The starting design is a nanobody directed at a glutamine amidotransferase domain-containing protein. All structures here are models, and every verdict on binding is a prediction from a modeled interface, not a measurement.

Target sequence: MKNIIIINNNLDKNNLKFVKPLMKVVRCPEIHYAEITPEILEDYHGIILSGTPLSDIDAVKRNTPYYQWLKDTDKAVLGICAGHQIIAKIFGSRIIHRKEKHVGMCEVFVDDPHPILNGCSNSFIVYHLHMDVVALPKIFNLLVYSHDQEVELMKHQSKPIWGVQFHPERTKKGRLILHNFIQLV

Starting nanobody: QVQLQESGGGLVQAGGSLRLSCAASGGTRNIGIMAWFRQAPGKAREFAAGIDRRNPDTDYEDSVKGRFTISRDNAKNTMYLQMNSLKPEDTAVYYCAAQPAGALGFPRDESDVDYWGKGTQVTVSS

Folding the sequences together gives this model.
């Protein structure tokens, strides 16, 4: 059995709104982003970076300094929403600020099949809860995109690091992607 | 890494035509938009035309609309610029340019471009 941990990106470590639904699917412990140490991470094979509320406009800028270890890690990583954006920044890409919120169900499209998408059709419904998006980092591959040509799922070219803009815990196909990630750890 | 290689430049008389090609390699699925920029002597590189990889959207700088046509062949990972009715003011180095997936919107200036080719000279004589 592989050990997985969720890193809680919320400013208040007691705010589990974006972590608790994810813990129900993955069934693993959580830790606050400010409490991470290399010693703690050594106990885990997989790491999931949580999302944050739309109202936390500083989350990505505030939290990114705590994630420099991503550059050198050999652990499996999945970044969700804010975590996806943190991964993009760590690997040298930019965040694109949109003016309109993306909230609710949206159709997305598979660009490049991958084991993390096992059981997903060529298009499927996901749940969005974000405003900002990412430009694909140079050392990542695009796996899933939206009608607006947004990066919905990306993978580091050589490391087991994925980023997902949608909230996978909120839909049937999204929960399948979480289970596939667990099996790839 | 995405690599871009231009061809098709040369010397042409005013009123003539040229077709530029840009071959992309090295992770071409990760490209969102391809574009042509041009640089006249003593000026910055300026957007001329752009094309989206996944939908039929194109864009043109005003001075080339109706004379230039951008197209692509996804099977060959190649973009083309058909330049008709060429004028001396079209004289420039033409650069193939690309943005990654997710960059959204055609590039407005060279700071919006993530990948550059080496350029190909187009000279339009009177």
């Amino acid at each position: 059995m592989k050990n997985i941990i969720i890193i809680n990106n919320n400013l208040d470590k007691n705010n589990l709104k974006f972590v608790k639904p994810l813990m129900k699917v993955v069934r693993c412990p959580e830790i606050h982003y400010a409490e991470i140490t290399p010693e703690i991470l050594e106990d885990y094979h997989g790491i999931i970076l949580s999302g944050t509320p739309l109202s936390d406009i500083d989350a990505v800028k505030r939290n990114t300094p705590y994630y420099q270890w991503l550059k050198d890690t050999d652990k499996a990583v999945l970044g969700i929403c804010a975590g996806h954006q943190i991964i993009a920044k760590i690997f040298g890409s930019r965040i694109i600020h949109r003016k309109e919120k993306h909230v609710g169900m949206c159709e997305v499209f598979v660009d490049d099949p991958h084991p993390i998408l096992n059981g997903c059709s060529n298009s499927f419904i996901v749940y969005h809860l974000h405003m900002d998006v990412v430009a694909l980092p140079k050392i990542f591959n695009l796996l899933v995109y939206s009608h607006d040509q947004e990066v919905e799922l990306m993978k580091h070219q050589s490391k087991p690091i994925w980023g997902v803009q949608f909230h996978p815990e909120r839909t049937k196909k999204g929960r399948l992607i979480l289970h596939n990630f667990i099996q790839l750890v | 890494q995405v690599q871009l290689q231009e061809s098709g430049g040369g010397l042409v008389q005013a009123g003539g035509s040229l077709r530029l090609s840009c071959a992309a390699s090295g992770g071409t699925r990760n490209i969102g938009i391809m574009a042509w920029f041009r640089q006249a002597p003593g000026k910055a590189r300026e957007f001329a035309a752009g094309i989206d990889r996944r939908n039929p959207d194109t864009d043109y700088e005003d001075s080339v609309k109706g004379r230039f046509t951008i197209s692509r062949d996804n099977a060959k990972n190649t973009m083309y610029l058909q330049m008709n009715s060429l004028k001396p003011e079209d004289t420039a180095v033409y650069y193939c340019a690309a943005q990654p997936a997710g960059a959204l919107g055609f590039p407005r200036d060279e700071s919006d471009v993530d990948y550059w080719g080496k350029g190909t000279q187009v000279t339009v004589s009177s």

Residues are numbered sequentially along each chain, not by an antibody scheme. All three binder loops reach the target. In CDR1, N30 hydrogen-bonds to the target strand F140–L142. R29, together with R53 and R54 of CDR2, forms salt bridges to target D111. In CDR3, A101 pairs its backbone with that of target L136, L104 and Y115 add nonpolar contact, and D114 bridges to target R94.

Each variant is compared with the parent, meaning the best design so far.

## Variant 1: G102→P

G102 in CDR3 grazes target V133–A135, Q149 and V151. Would proline here be preferred over the parent?

Result: No, the parent is predicted to bind far better. The variant has no reliable placement on the target. Proline adds bulk and restricts the backbone, and this spot may tolerate neither.

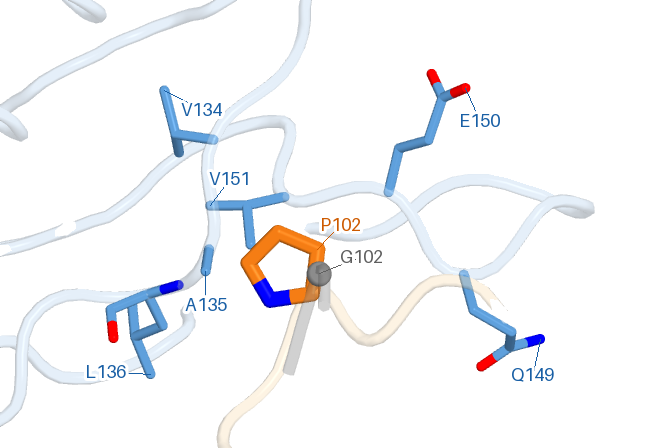
G102→P laid onto the parent's pose near target V134, A135 and E150, with the old side chain gray, the new one orange and target residues blue. Here and below, any dashes link polar atoms that lie close in one sampled model; the text follows the consensus of the predictions, so the two can differ.

## Variant 2: D114→Y

D114 forms a salt bridge with target R94. What would you anticipate from tyrosine?

Result: A large predicted decline, with no dependable pose. Losing the charge pair may be responsible, or the ring may not fit.

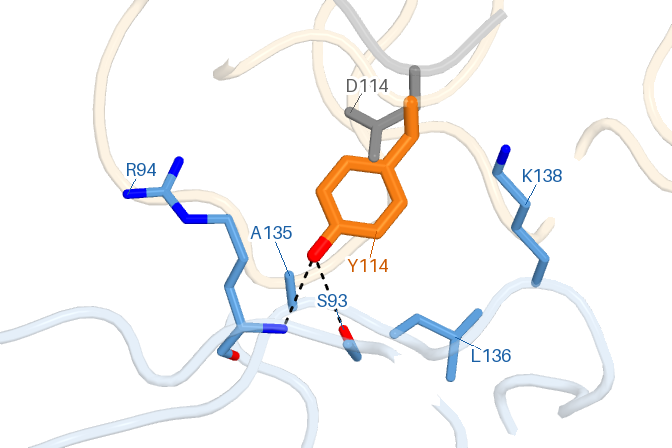
D114→Y beside target R94, L136 and K138.

## Variant 3: D52→R/A103→V

D52 lightly touches target Q149, while A103 skims target R94, I96 and A135. Is this pair a good idea or a bad one?

Result: A good one: predicted affinity rises, and this becomes the parent. R52 forms a salt bridge with target E150, V103 still makes only light contact, and N30 rearranges its hydrogen bonds. A positive charge plausibly suits the acidic E150 better than aspartate does, but neither replacement is tested alone.

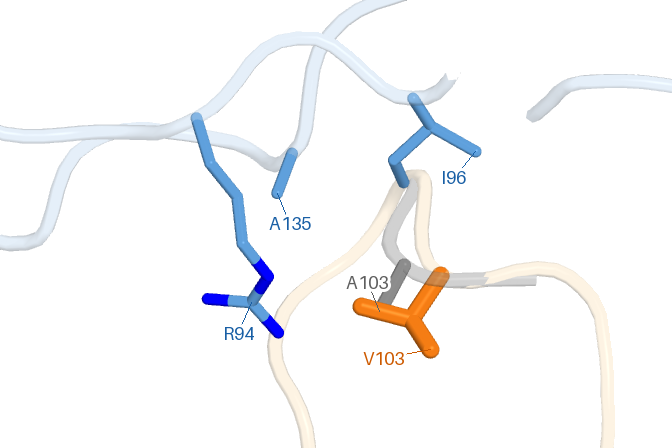
A103→V beside target R94, I96 and A135.

## Variant 4: G102→Y

G102 lies lightly against target V133–A135 and Q149–V151. Should we worry that tyrosine will disrupt binding?

Result: Yes, binding is predicted to worsen sharply, and the model finds no convincing pose. The ring probably needs space that the close approach of this loop does not leave.

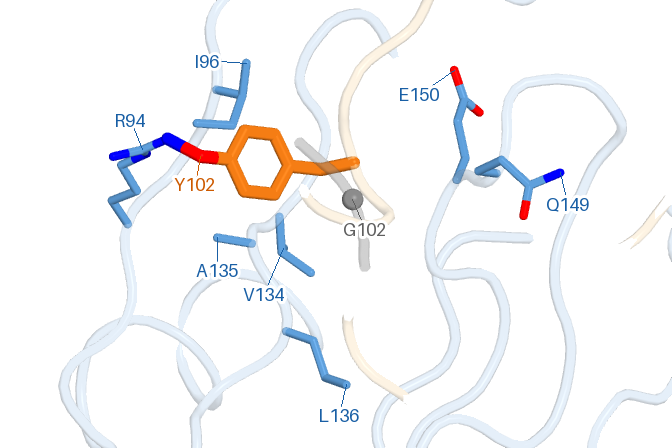
G102→Y among target V134, A135, L136 and E150.

## Variant 5: R54→N/P100→D

R54 bridges to target D111 and rests on L142 and Y145. P100 brushes target R94, A135 and L136. Would this variant outdo the parent?

Result: No, the parent is strongly favored in the prediction, and the variant's placement is uncertain. Removing a positive charge and adding a negative one may both hurt at a partly acidic site, though their effects cannot be separated.

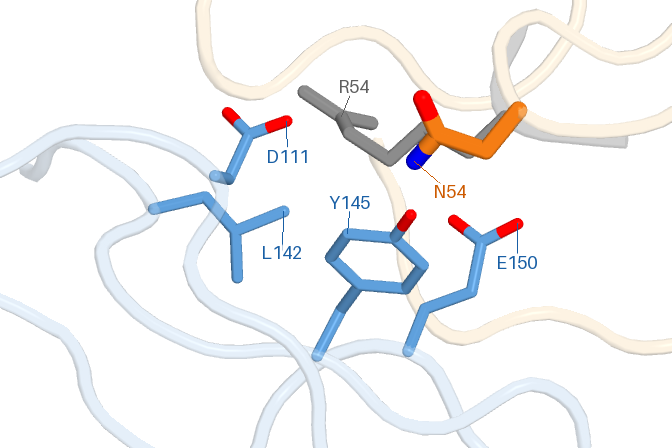
R54→N laid onto the parent's pose near target D111, L142 and Y145.

## Variant 6: G102→T

G102 has only glancing contact with target V134, A135 and E150 and their neighbors. What should follow from threonine, a modest side chain?

Result: A steep predicted decline, again without a trustworthy pose. Since proline, tyrosine and threonine all fare alike, the position seems to need glycine's small size or backbone freedom.

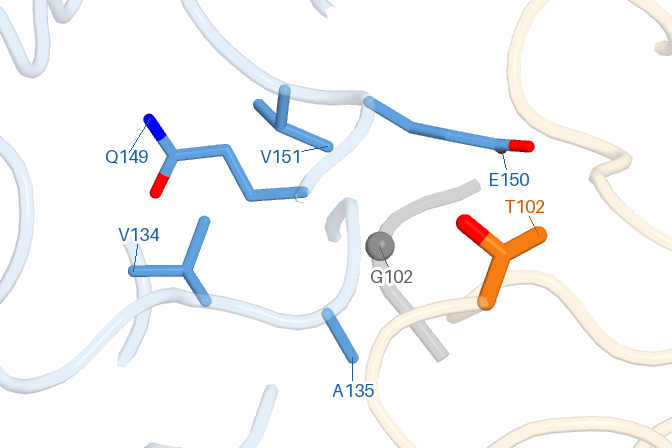
G102→T laid onto the parent's pose near target V134, A135 and E150.

## Variant 7: P100→A/G102→F

Both old residues skim the target around A135. Is shrinking one while enlarging the other a good idea?

Result: A bad one: modeled binding drops heavily and no clear pose emerges. The earlier replacements at 102 make phenylalanine the likely cause, so little can be concluded about A100.

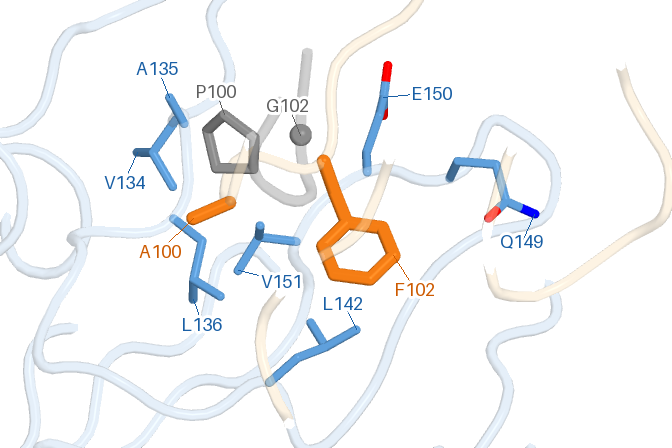
P100→A/G102→F near target A135, L136 and E150.

## Variant 8: P100→L

P100 makes only faint contact with target R94, A135 and L136. Is leucine here cause for concern?

Result: No, it is expected to enhance binding, and it is carried forward. L100 lies against target K138, and N30 regains hydrogen bonds to target N141 and L142, although a few other contacts lapse. Leucine probably reaches the nonpolar stem of the lysine, which proline does not.

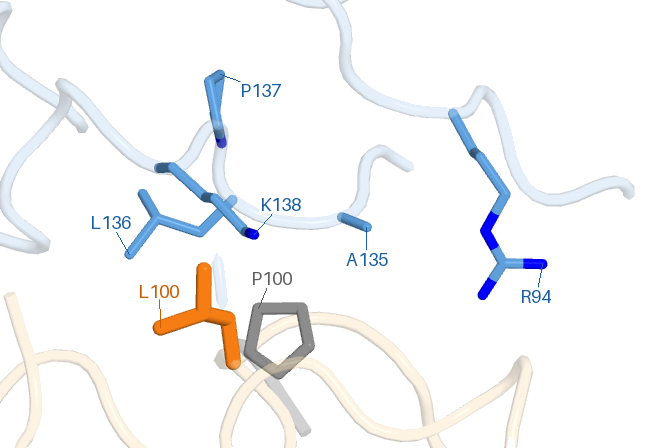
P100→L beside target L136, P137 and K138.

## Variant 9: G32→I/V103→I

G32 in CDR1 grazes target E150, and V103 now rests on target I96. Would two isoleucines be preferred?

Result: No, the parent is predicted to bind much better, and the variant has no settled pose. Either larger side chain could crowd the interface, and replacing glycine may also distort CDR1.

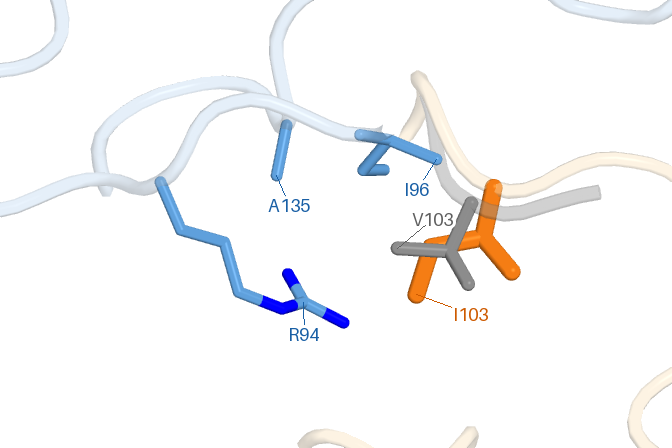
V103→I beside target R94, I96 and A135.

## Variant 10: G105→S

G105 has no lasting contact with the target. What would you expect of serine?

Result: Essentially no predicted change, so the parent stays. S105 also makes no lasting contact, which probably explains why this glycine is replaceable.

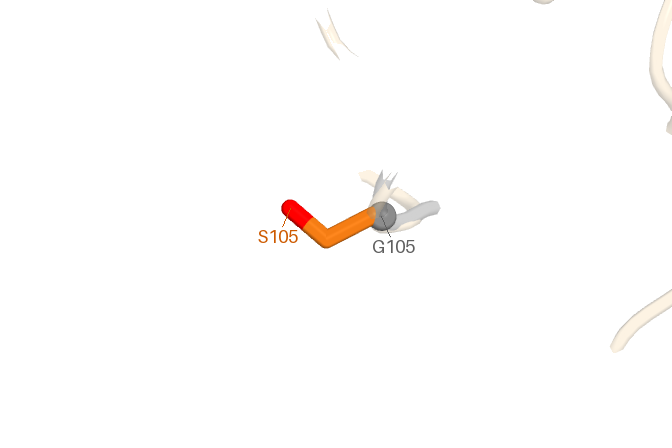
G105→S, with no target residue close enough to draw.

## Variant 11: L100→I/A101→I

L100 leans on target K138. A101 pairs its backbone with target L136 and touches E150. Is this a good exchange or a bad one?

Result: A bad one, with a large drop in predicted binding. I100 adds contact with target L136, and I101 keeps the backbone bond while touching target L136, L142 and Q149. However, R52, R54 and G102 all lose their bonds to target E150. The extra packing seems to come at the expense of that polar network.

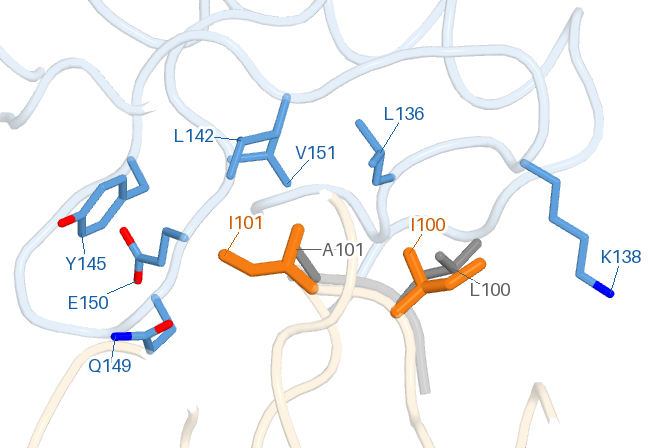
L100→I/A101→I near target L136, K138, L142 and E150.

## Variant 12: M34→L

M34 makes no sustained contact with the target. Might leucine damage binding?

Result: No, predicted binding holds about level, and the parent is kept. L34 also stays out of the interface, so one hydrophobic side chain apparently serves as well as the other.

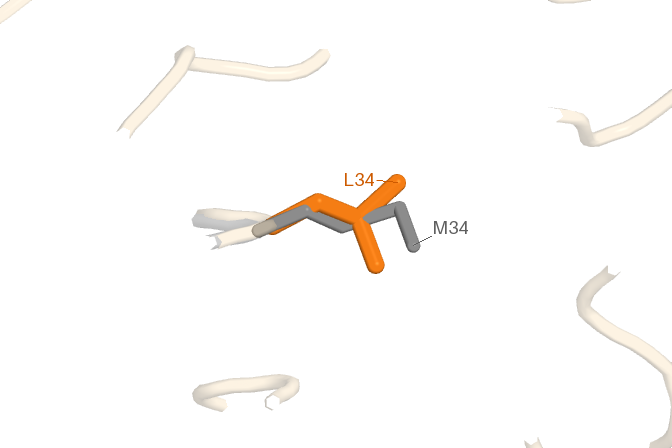
M34→L, with no target residue within drawing range.

## Variant 13: N30→D

N30 rests on target L136 and hydrogen-bonds to N141 and the backbone of F140 and L142. Would the similarly shaped aspartate be preferred?

Result: No, the parent is far ahead in predicted binding. Of those hydrogen bonds, D30 keeps only the one to target L142, and R29 and G102 each lose one too. Asparagine's amide both donates and accepts hydrogen bonds, whereas aspartate only accepts, which likely leaves it mismatched to this strand.

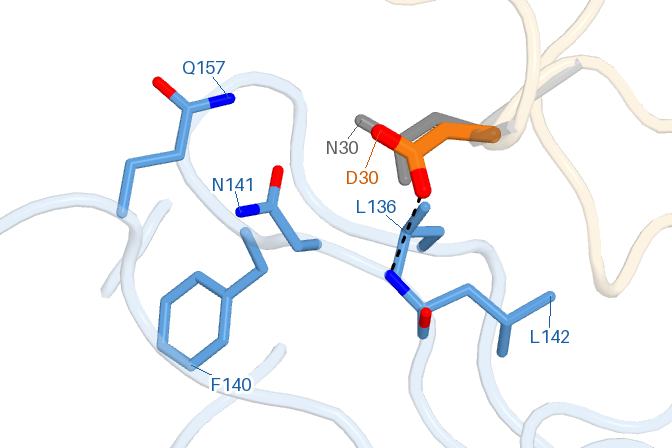
N30→D beside target F140, N141 and L142.

## Variant 14: A101→L

A101 holds the backbone of target L136 and sits against E150. What would you anticipate from leucine?

Result: A large predicted decline, with no credible pose. This isolates position 101 and suggests that it has little room, consistent with the earlier variant carrying I101.

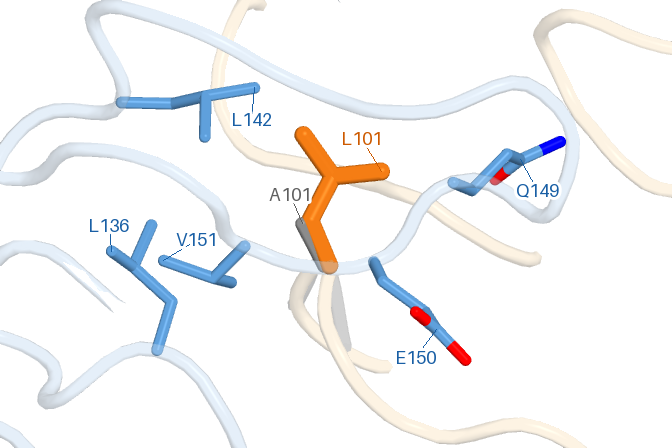
A101→L among target L136, L142 and E150.

## Variant 15: N55→Y

N55 in CDR2 just reaches target H147. Is tyrosine a good idea or a bad one?

Result: Neither, as modeled binding holds steady and the parent remains. Y55 lies against target Y145 and H147 and hydrogen-bonds to the S146 backbone. These contacts do not explain the lack of a gain.

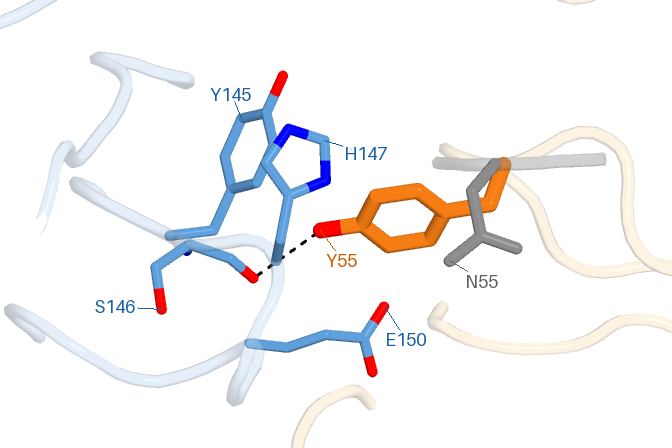
N55→Y beside target Y145, S146 and H147.

## Variant 16: R54→I/L100→V/A101→Y/D114→L

R54 bridges to target D111 and E150, L100 rests on target K138, and A101 contacts target L136 and E150. D114 by now only brushes target K138. Should replacing all four worry us?

Result: Yes, binding is predicted to worsen greatly. Y101 touches many target residues and L114 settles on target K138, but V100 no longer packs there. I54 cannot form salt bridges, R52 loses target E150, and N30 loses two hydrogen bonds. Added nonpolar contact apparently fails to repay these losses, though no single replacement can be blamed.

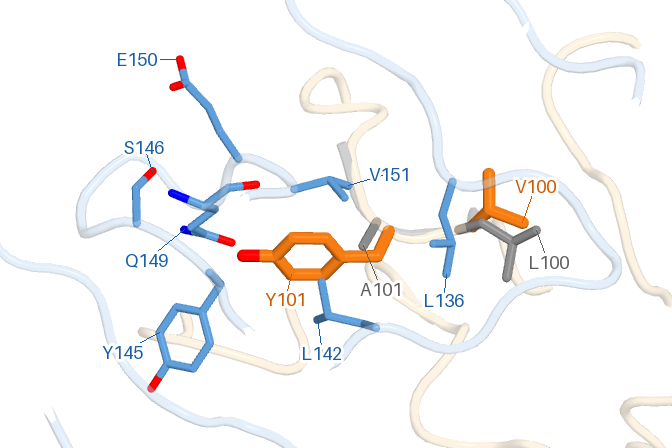
L100→V/A101→Y near target L136, L142, Y145 and E150.

## Variant 17: R29→Y/N30→Q/G102→W/Y115→W

R29 hydrogen-bonds to the backbone of target D111, N30 to target F140–L142, and G102 to target E150. Y115 grazes target K138. Would these four larger residues be preferred?

Result: No, the prediction heavily favors the parent, and the variant cannot be placed with confidence. W102 alone might account for this, given the other results there, so the remaining replacements cannot be judged individually.

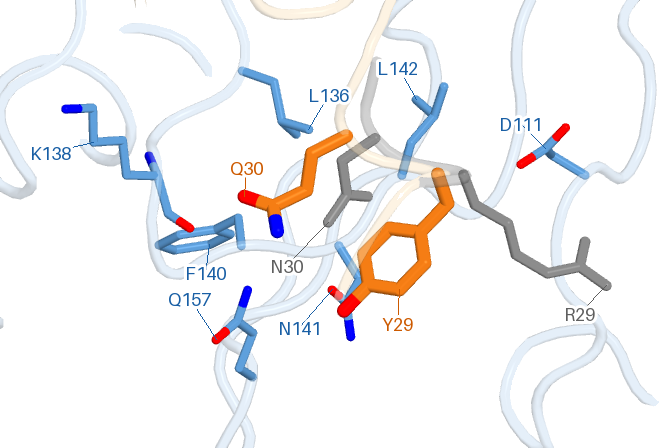
R29→Y/N30→Q laid onto the parent's pose near target D111, F140, N141 and L142.

## Variant 18: M34→L/N55→K/Q99→L/G105→S

N55 lightly touches target H147, while M34, Q99 and G105 have no persistent target contact. What would you expect from this combination?

Result: A predicted improvement, and all four are kept. K55 hydrogen-bonds to the backbone of target H147, while the other three remain out of contact. L104 shifts from target Q149 toward I96, and R52 loses its bridge to target E150. Because L34 and S105 are each neutral alone, K55 or L99 is the likelier source, but neither is isolated.

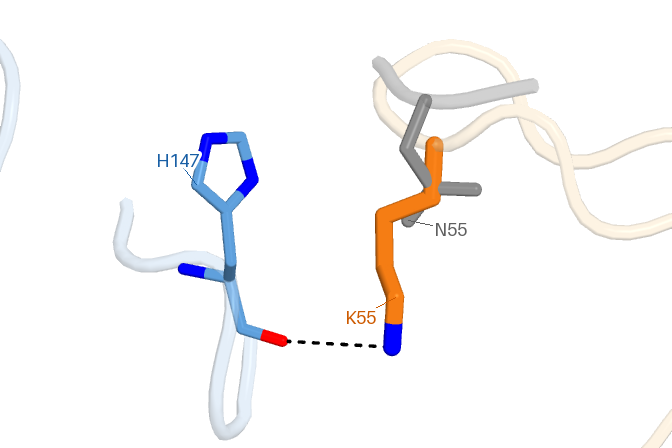
N55→K beside target H147.

## The resulting design

The best design overall carries M34→L/D52→R/N55→K/Q99→L/P100→L/A103→V/G105→S. It is predicted to bind far better than the start, with a confidently modeled interface.

Final nanobody: QVQLQESGGGLVQAGGSLRLSCAASGGTRNIGILAWFRQAPGKAREFAAGIRRRKPDTDYEDSVKGRFTISRDNAKNTMYLQMNSLKPEDTAVYYCAALLAGVLSFPRDESDVDYWGKGTQVTVSS

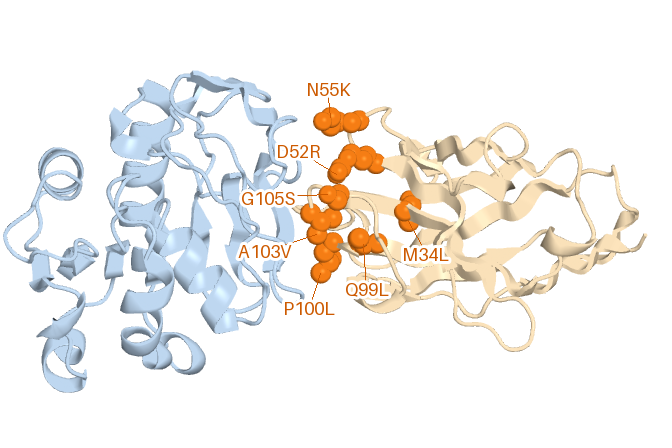
The final complex, with the target pale blue, the binder pale orange and side chains that differ from the start as orange spheres.

## What this target wants

The predictions favor positive CDR2 side chains facing the target's acidic residues: R53 and R54 at D111, with R54 also reaching E150. R29 and K55 add hydrogen bonds to the target backbone. At binder position 30, they favor asparagine, whose amide suits the target's F140–L142 strand.

In CDR3, they favor a small center with hydrophobic flanks. A101 and G102 bring the binder backbone up to target L136 and E150. Beside them, L100 covers target K138, while V103 and L104 lie on target I96. Binder positions 34, 55 and 105 tolerate the replacements tried.

The predictions argue against enlarging 101 or 102, against aspartate at 30 and, on the starting design, against tyrosine at 114. More generally, they disfavor gaining nonpolar contact at the cost of the salt bridges and hydrogen bonds around target E150 and F140–L142.